Biochemist: A tyrosine on a strand of the target stands out, offering both a ring to pack against and a hydroxyl to hydrogen-bond with. The protein is a GIY-YIG domain-containing protein from Bacillota, possibly just one domain of it, and the binder is a nanobody, numbered sequentially along its chain.

Target: MATKAYMYVLSCADGSLYTGYTTDLDKRIKTHNSGKGAKYTRARLPVTLLYYEEFPDKAAAMSAESRFKRRKRQQKLDYISRQDPKKSSS

Starting nanobody: EVQLVESGGGLVQTGGSLRLSCTASGSISRLLGMGWYRQVPGTQYELVAGILRNGYTYYEDSVKGRFTISRDNAKNTLYLQMNSLKPEDTGMYYCAGIEKGTARRSWGQGTQVTVSS

Here is the predicted structure of the unmutated complex.
């Protein structure tokens, strides 16, 4: 059985973006903000969740994470800005 | 640039409640997300709670179950309802928003919350 997983994007204190994957968003954000996450985010606390996508399993989330990491900063921002317009019919 | 103005801080006894408000100068639809942070001067900012555009909320462990973040898009206002306050909750509380396009964090000037024993 596959466990649902998430690709997620954090905004760090210095304005940089961090991309990861997890099976538990709340737990992972807490881990980052407690200083027990990645070295990158530990140096740039506090971090804030900006975006996430749900996937049917870890492999799909890891693939999405890898593809997203390769985008340039502005491409990342453009992508996540389109995902939840307030008055969208979606 | 979005400007943020906090209000609702004050002095309250342990066990009391406060509701913080944060009004944005422009439409909050221009933000990827918003949140509340707190700080004792001379220390690092601590995330208290955040909310995404789709309504997903997340909280620091020490406030979970006691604090509730919400927003009213029509009023361009973010709220933090703080219940069961403890002296450890004392600090300067800041509203922050993450702007689309740049992902820069815009900060308010803060509102003081003081919880007495």
């Amino acid at each position: 059985m596959a466990t649902k997983a998430y690709m997620y994007v954090l905004s760090c204190a210095d304005g940089s973006l961090y991309t990861g994957y997890t099976t538990d968003l709340d737990k992972r954000i807490k881990t980052h903000n407690s200083g027990k996450g990645a070295k990158y985010t530990r140096a740039r606390l506090p971090v804030t969740l900006l975006y996430y996508e749900e996937f049917p399993d870890k492999a799909a989330a890891m693939s999405a994470e890898s593809r997203f990491k390769r985008r340039k900063r502005q491409q990342k921002l453009d992508y996540i800005s389109r995902q939840d317009p307030k008055k969208s019919s979606s | 640039e979005v400007q943020l103005v906090e209000s609702g801080g004050g002095l309250v006894q342990t066990g009391g409640s406060l509701r913080l408000s944060c009004t944005a100068s422009g439409s909050i639809s221009r933000l990827l997300g918003m949140g509340w942070y707190r700080q004792v001067p001379g220390t690092q900012y601590e995330l208290v709670a955040g909310i995404l555009r789709n309504g997903y909320t997340y909280y620091e462990d020490s406030v979970k179950g006691r604090f509730t973040i919400s927003r009213d898009n029509a009023k361009n206002t973010l709220y933090l309802q703080m219940n069961s306050l403890k002296p450890e909750d004392t600090g300067m509380y800041y509203c922050a928003g993450i702007e689309k396009g740049t992902a820069r964090r815009s900060w308010g000037q803060g509102t003081q919350v003081t919880v007495s024993s």

How should I read the results?

Structural biologist: The structures are models, so every effect on binding is computed rather than measured. Each variant is built on the best design so far, the incumbent, and compared with it.

Biochemist: Take Arg105Pro, in the binder's CDR3. The arginine hydrogen-bonds to the target's Thr48 and the backbone of Ser11.

Structural biologist: Predicted binding is essentially unchanged, and the starting design stays. Proline gives up those bonds but packs against the target's Ala13, while binder Ile98 gains packing on Ser11 and Thr48. Other contacts shift too, and the gains may offset the losses.

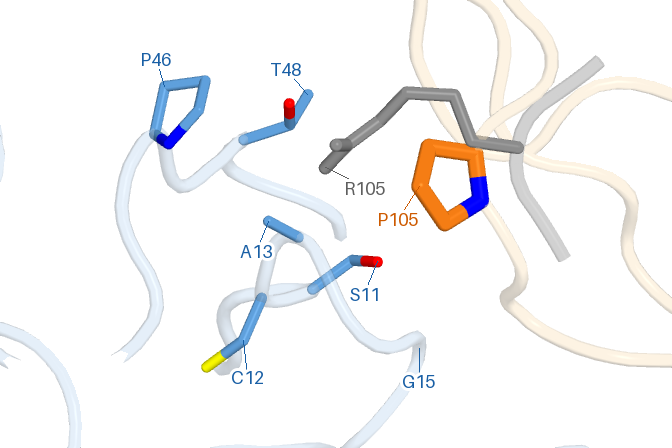
Arg105Pro near target Ser11, Ala13 and Thr48, with the old side chain gray, the new one orange and target residues blue. Each close-up shows one of several predicted models, with close polar atoms joined by dashes; the text goes by what most predictions agree on, which may be fewer bonds.

Biochemist: What about Gly101Arg, also in CDR3? The glycine's backbone hydrogen-bonds to the target's Gln74.

Structural biologist: It is predicted to improve binding and becomes the incumbent. The arginine only grazes Gln74 and Leu77, so the benefit may be indirect: binder Ile98 now packs on the target's Thr48, and binder Arg105 bonds to the backbone of Pro46.

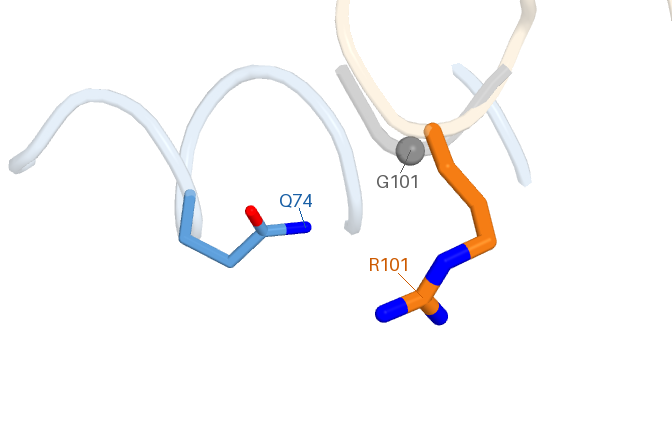
Gly101Arg beside target Gln74.

Biochemist: In CDR2, Tyr58 rests against Ile29 on a target helix. How does Tyr58Leu fare?

Structural biologist: It scores below the incumbent. Leucine reaches both Ile29 and Leu49, but contacts disappear elsewhere, including the salt bridge from binder Lys64 to target Asp26. A branched side chain may support this interface less well than a flat ring.

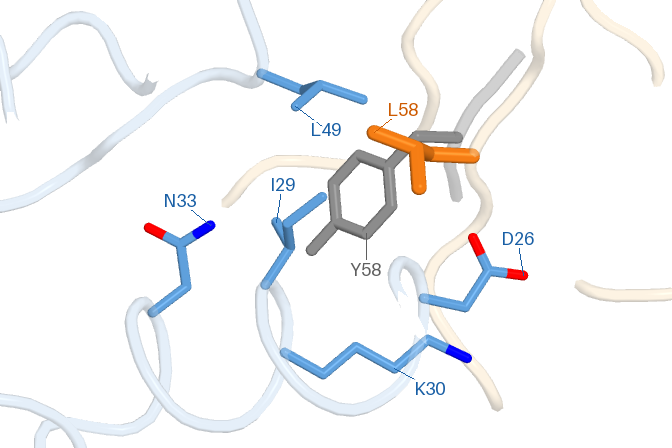
Tyr58Leu with target Ile29 and Leu49.

Biochemist: And Tyr56Ser? This CDR2 tyrosine packs against the target's Leu25, Leu49 and Tyr52 and hydrogen-bonds to Asp26.

Structural biologist: It ranks far lower. The complex is too uncertain to read new contacts from. Serine is presumably too short to cover that hydrophobic patch or bring a hydroxyl to Asp26.

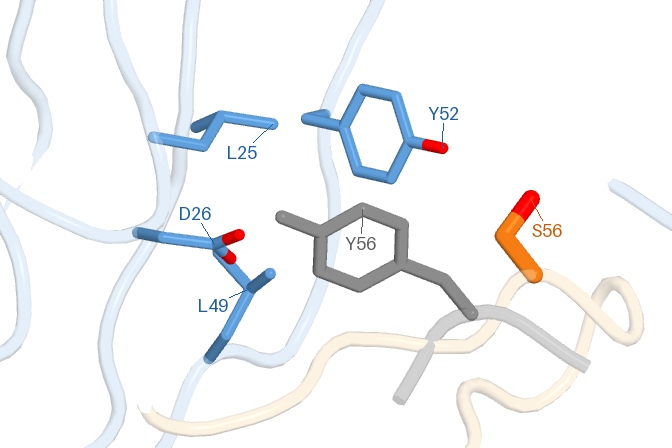
Tyr56Ser with target Leu25, Asp26, Leu49 and Tyr52.

Biochemist: Lys100 in CDR3 lies against Ser81, on a target helix. What does Lys100Leu do?

Structural biologist: Predicted binding is reduced. Leucine still packs on Ser81, but binder Arg105 exchanges its bond to the Pro46 backbone for one to Ser11, and binder Lys64 comes near the target's like-charged Lys30. The cost may lie in those shifts.

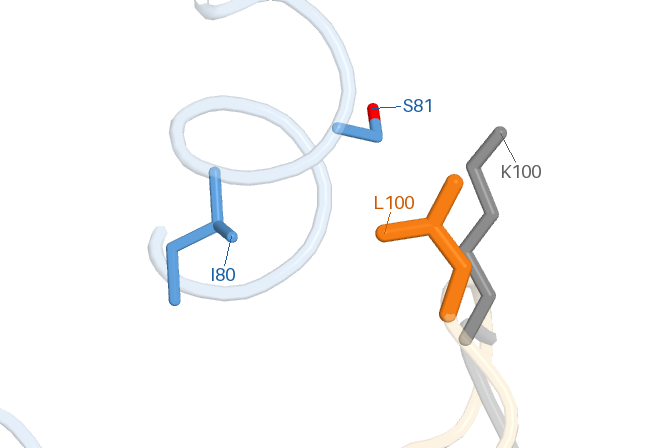
Lys100Leu near target Ile80 and Ser81.

Biochemist: Consider Arg105Met. In the incumbent, the arginine bonds to the target backbone at Ser11 and Pro46.

Structural biologist: That is expected to reduce affinity sharply. Methionine merely brushes Ser11, although binder Tyr37 gains a bond to Thr48. It has much of arginine's length but cannot donate hydrogen bonds to backbone carbonyls, and it seems to lack the compensating packing seen with proline.

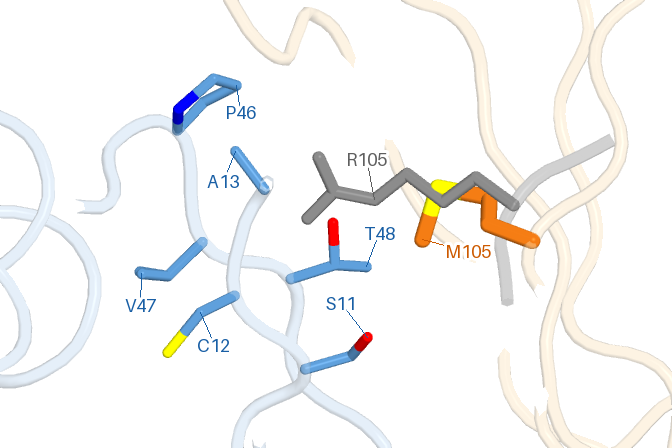
Arg105Met with target Ser11 and Pro46.

Biochemist: What happens with Tyr58Asp, replacing the ring that lies on the target's Ile29?

Structural biologist: It scores far below the incumbent. The Ile29 packing is gone, and the new carboxylate sits close to the target's Asp26. Lost hydrophobic contact and charge repulsion probably both contribute.

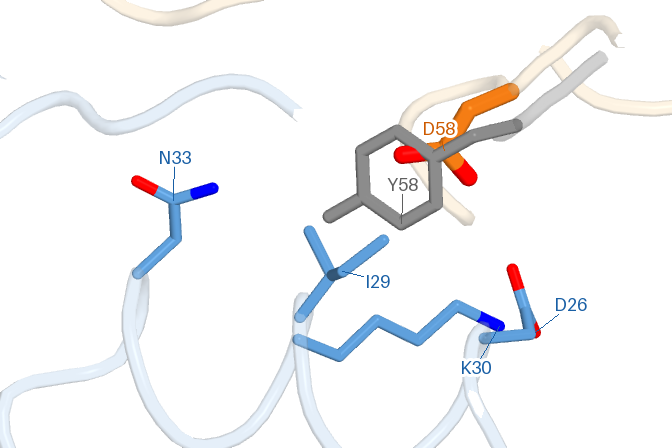
Tyr58Asp near target Asp26 and Ile29.

Biochemist: Tyr58Lys puts the opposite charge in place of that same ring on Ile29.

Structural biologist: Predicted binding is greatly reduced, and the model settles on no reliable arrangement. One might expect lysine to pair with Asp26, but the target's Lys30 is nearby too. With either charge faring badly, the position appears to need a nonpolar surface.

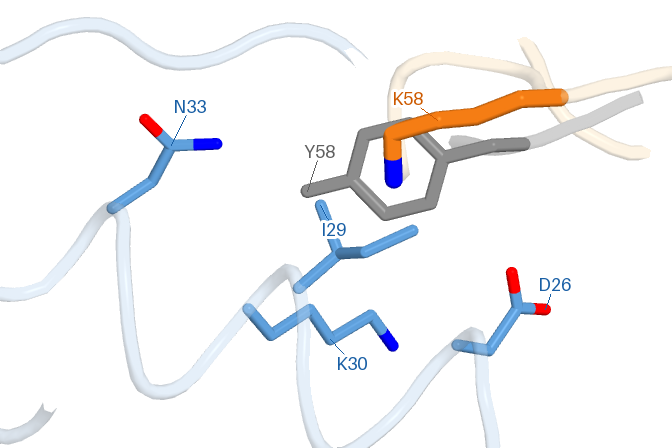
Tyr58Lys near target Asp26, Ile29 and Lys30.

Biochemist: And Tyr58Phe, which removes only the hydroxyl from the side chain touching Ile29?

Structural biologist: It ranks higher and is carried forward. Phenylalanine packs against both Ile29 and Leu49 of the target. Leucine reaches those residues too, so the advantage probably comes from the shape of an aromatic ring, now without a polar tip to accommodate.

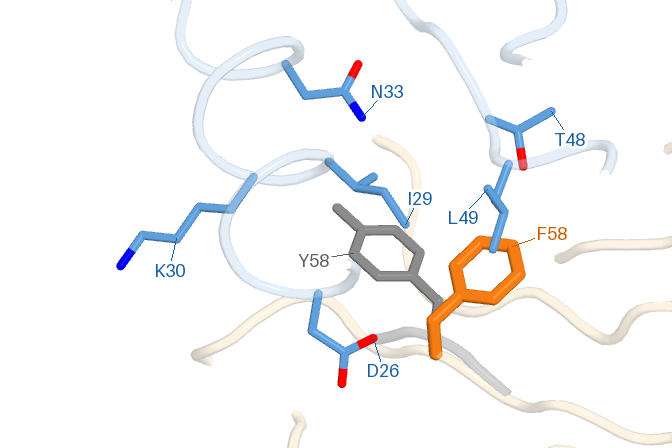
Tyr58Phe with target Ile29 and Leu49.

Biochemist: Lys100Asp reverses the charge of the binder residue resting on the target's Ser81. What follows?

Structural biologist: Predicted binding is about the same, so the incumbent stays. Aspartate keeps the packing and adds a hydrogen bond to Ser81, while other CDR3 contacts are gained and lost. A positive charge seems unnecessary here.

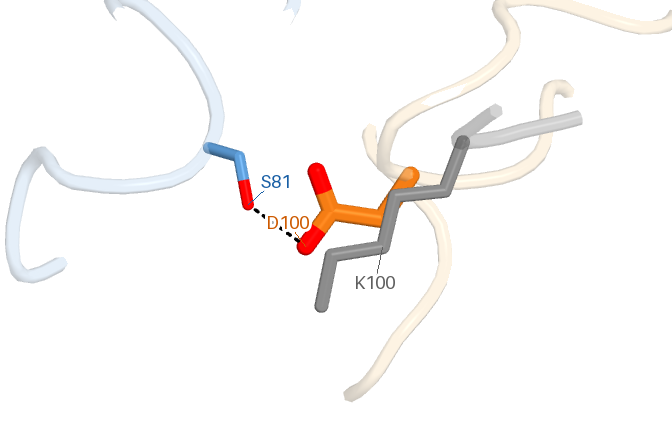
Lys100Asp beside target Ser81.

Biochemist: How about Arg105Ala, trimming the side chain that bonds to the target backbone at Ser11 and Pro46?

Structural biologist: It is predicted to impair binding severely. Alanine makes no lasting contact, and binder Ala103 also loses its backbone bond to Ser11. The arginine probably anchors this stretch of CDR3. Proline's tolerance, seen in the starting design, may reflect its own packing and rigidity.

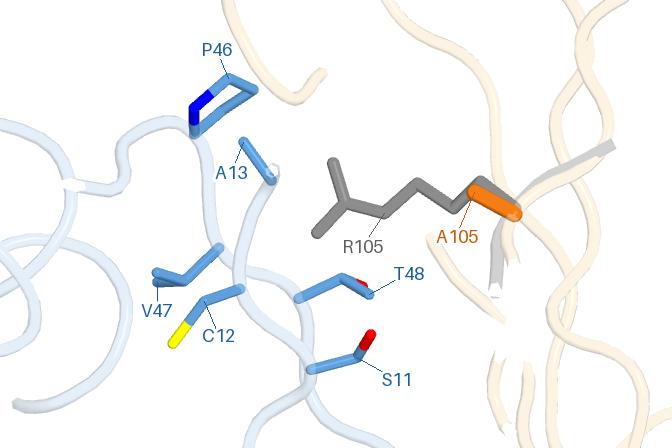
Arg105Ala with target Ser11 and Pro46.

Biochemist: Then Lys100Pro, again replacing the lysine against the target's Ser81.

Structural biologist: This is expected to enhance affinity, and it joins the incumbent. Proline only skims Leu77 and Ser81, so contacts don't explain the gain. Its ring restricts the backbone and may hold CDR3 in a shape suited to the site.

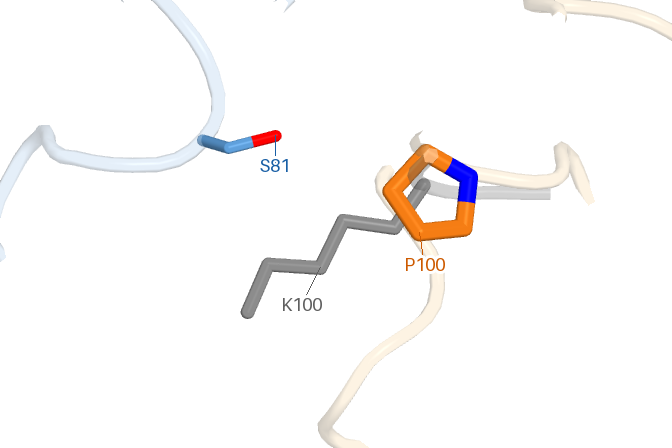
Lys100Pro beside target Ser81.

Biochemist: Phe58Tyr restores the hydroxyl on the ring that now packs against target Ile29 and Leu49. Where does it rank?

Structural biologist: Below the incumbent, so phenylalanine stays. Tyrosine keeps the packing and even hydrogen-bonds to Thr48 and the Leu49 backbone. Those bonds may not repay the cost of stripping water from the hydroxyl. The preference for phenylalanine holds in both backgrounds.

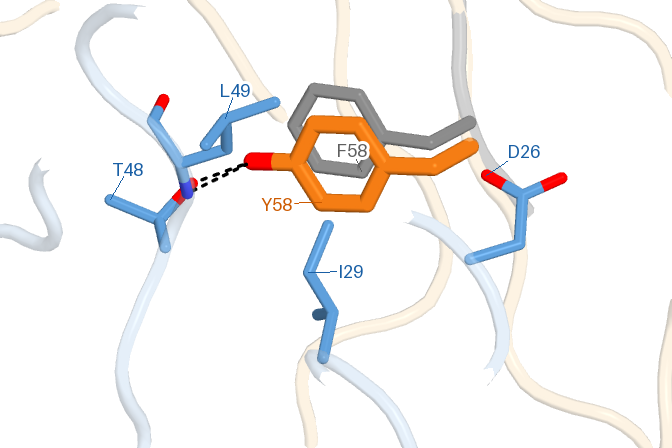
Phe58Tyr with target Ile29, Thr48 and Leu49.

Biochemist: Arg53 in CDR2 hydrogen-bonds to the target backbone at Ser81. What does Arg53Tyr do?

Structural biologist: It is predicted to impair binding. The ring packs on the target's Tyr51 and Asp84, but the backbone bond goes, as does the packing of binder Asn54 on Pro85. Arginine's long, flexible donor seems to suit this helix end better.

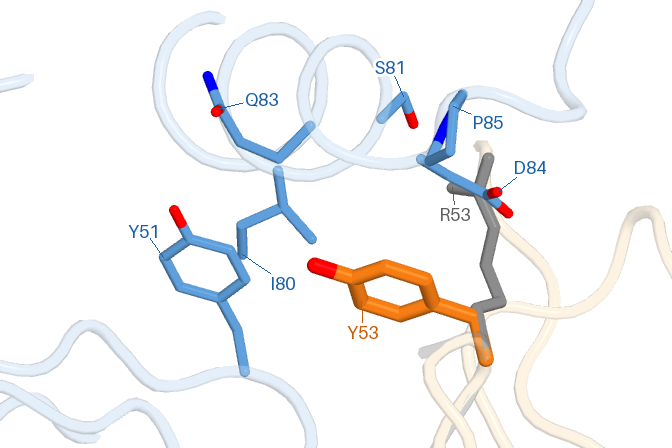
Arg53Tyr with target Tyr51, Ser81, Asp84 and Pro85.

Biochemist: And Ile98Leu, in CDR3? The isoleucine packs against Thr48 and Leu50 on a target strand.

Structural biologist: The two rank about level, and isoleucine is kept. Leucine touches the same residues, and binder Ala103 gains packing on Leu50. This spot apparently accepts either branching pattern in a hydrophobic side chain of that size.

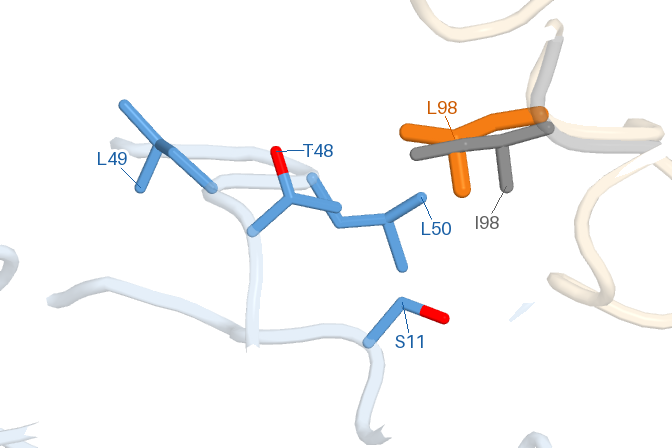
Ile98Leu with target Thr48 and Leu50.

Biochemist: What of Pro100Arg, replacing the proline that lightly touches the target's Leu77 and Ser81?

Structural biologist: Predicted binding is reduced. Arginine packs on Ser81, and binder Gln44 gains a bond to the backbone of target Leu45. Lysine, leucine and aspartate also lean on Ser81 without matching proline, which suggests that loop shape matters more here than that contact.

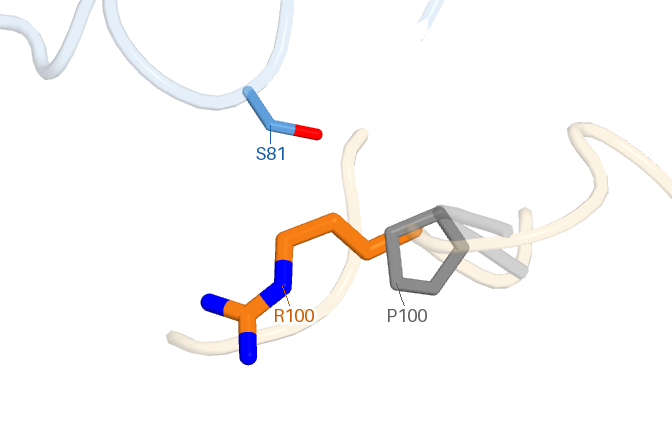
Pro100Arg beside target Ser81.

Biochemist: Which design comes out best overall?

Structural biologist: The one carrying Tyr58Phe+Lys100Pro+Gly101Arg. It ranks far higher than the starting nanobody, and its interface is modelled with confidence.

Final nanobody: EVQLVESGGGLVQTGGSLRLSCTASGSISRLLGMGWYRQVPGTQYELVAGILRNGYTFYEDSVKGRFTISRDNAKNTLYLQMNSLKPEDTGMYYCAGIEPRTARRSWGQGTQVTVSS

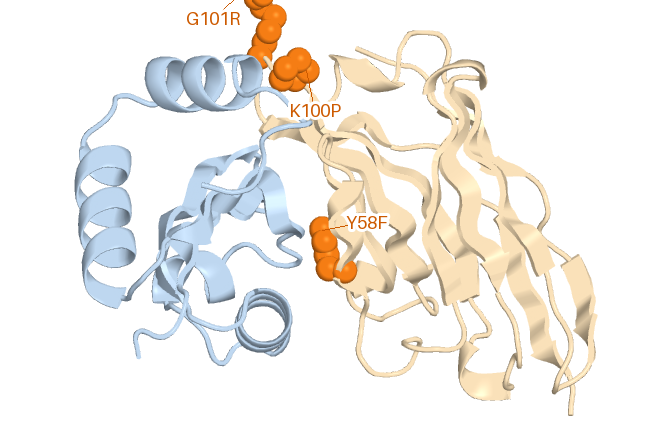
The whole final complex, with the target pale blue, the binder pale orange and the side chains that differ from the start as orange spheres.

Biochemist: So what does this target want from a binder?

Structural biologist: The predictions favor aromatic cover for the hydrophobic patch formed by its Leu25, Ile29, Leu49 and Tyr52. That means tyrosine at binder position 56, where the hydroxyl reaches Asp26, and phenylalanine at 58. Isoleucine or leucine serves at 98, over the target's Thr48 and Leu50. Binder Leu32 and Leu52 add packing, and Asp61 pairs with the target's Lys30, though no substitution tests these.

Around that core, the models favor arginines at binder positions 53 and 105, bonding to the target backbone at Ser81 and at Ser11, Cys12 and Pro46, respectively. Proline at 100 and arginine at 101 are preferred despite hardly touching the target, perhaps because they shape CDR3.

They argue against serine at 56, leucine or a charge at 58, tyrosine at 53, leucine or arginine at 100, and methionine or alanine at 105. An added hydrogen bond or packing contact does not by itself mean better predicted binding.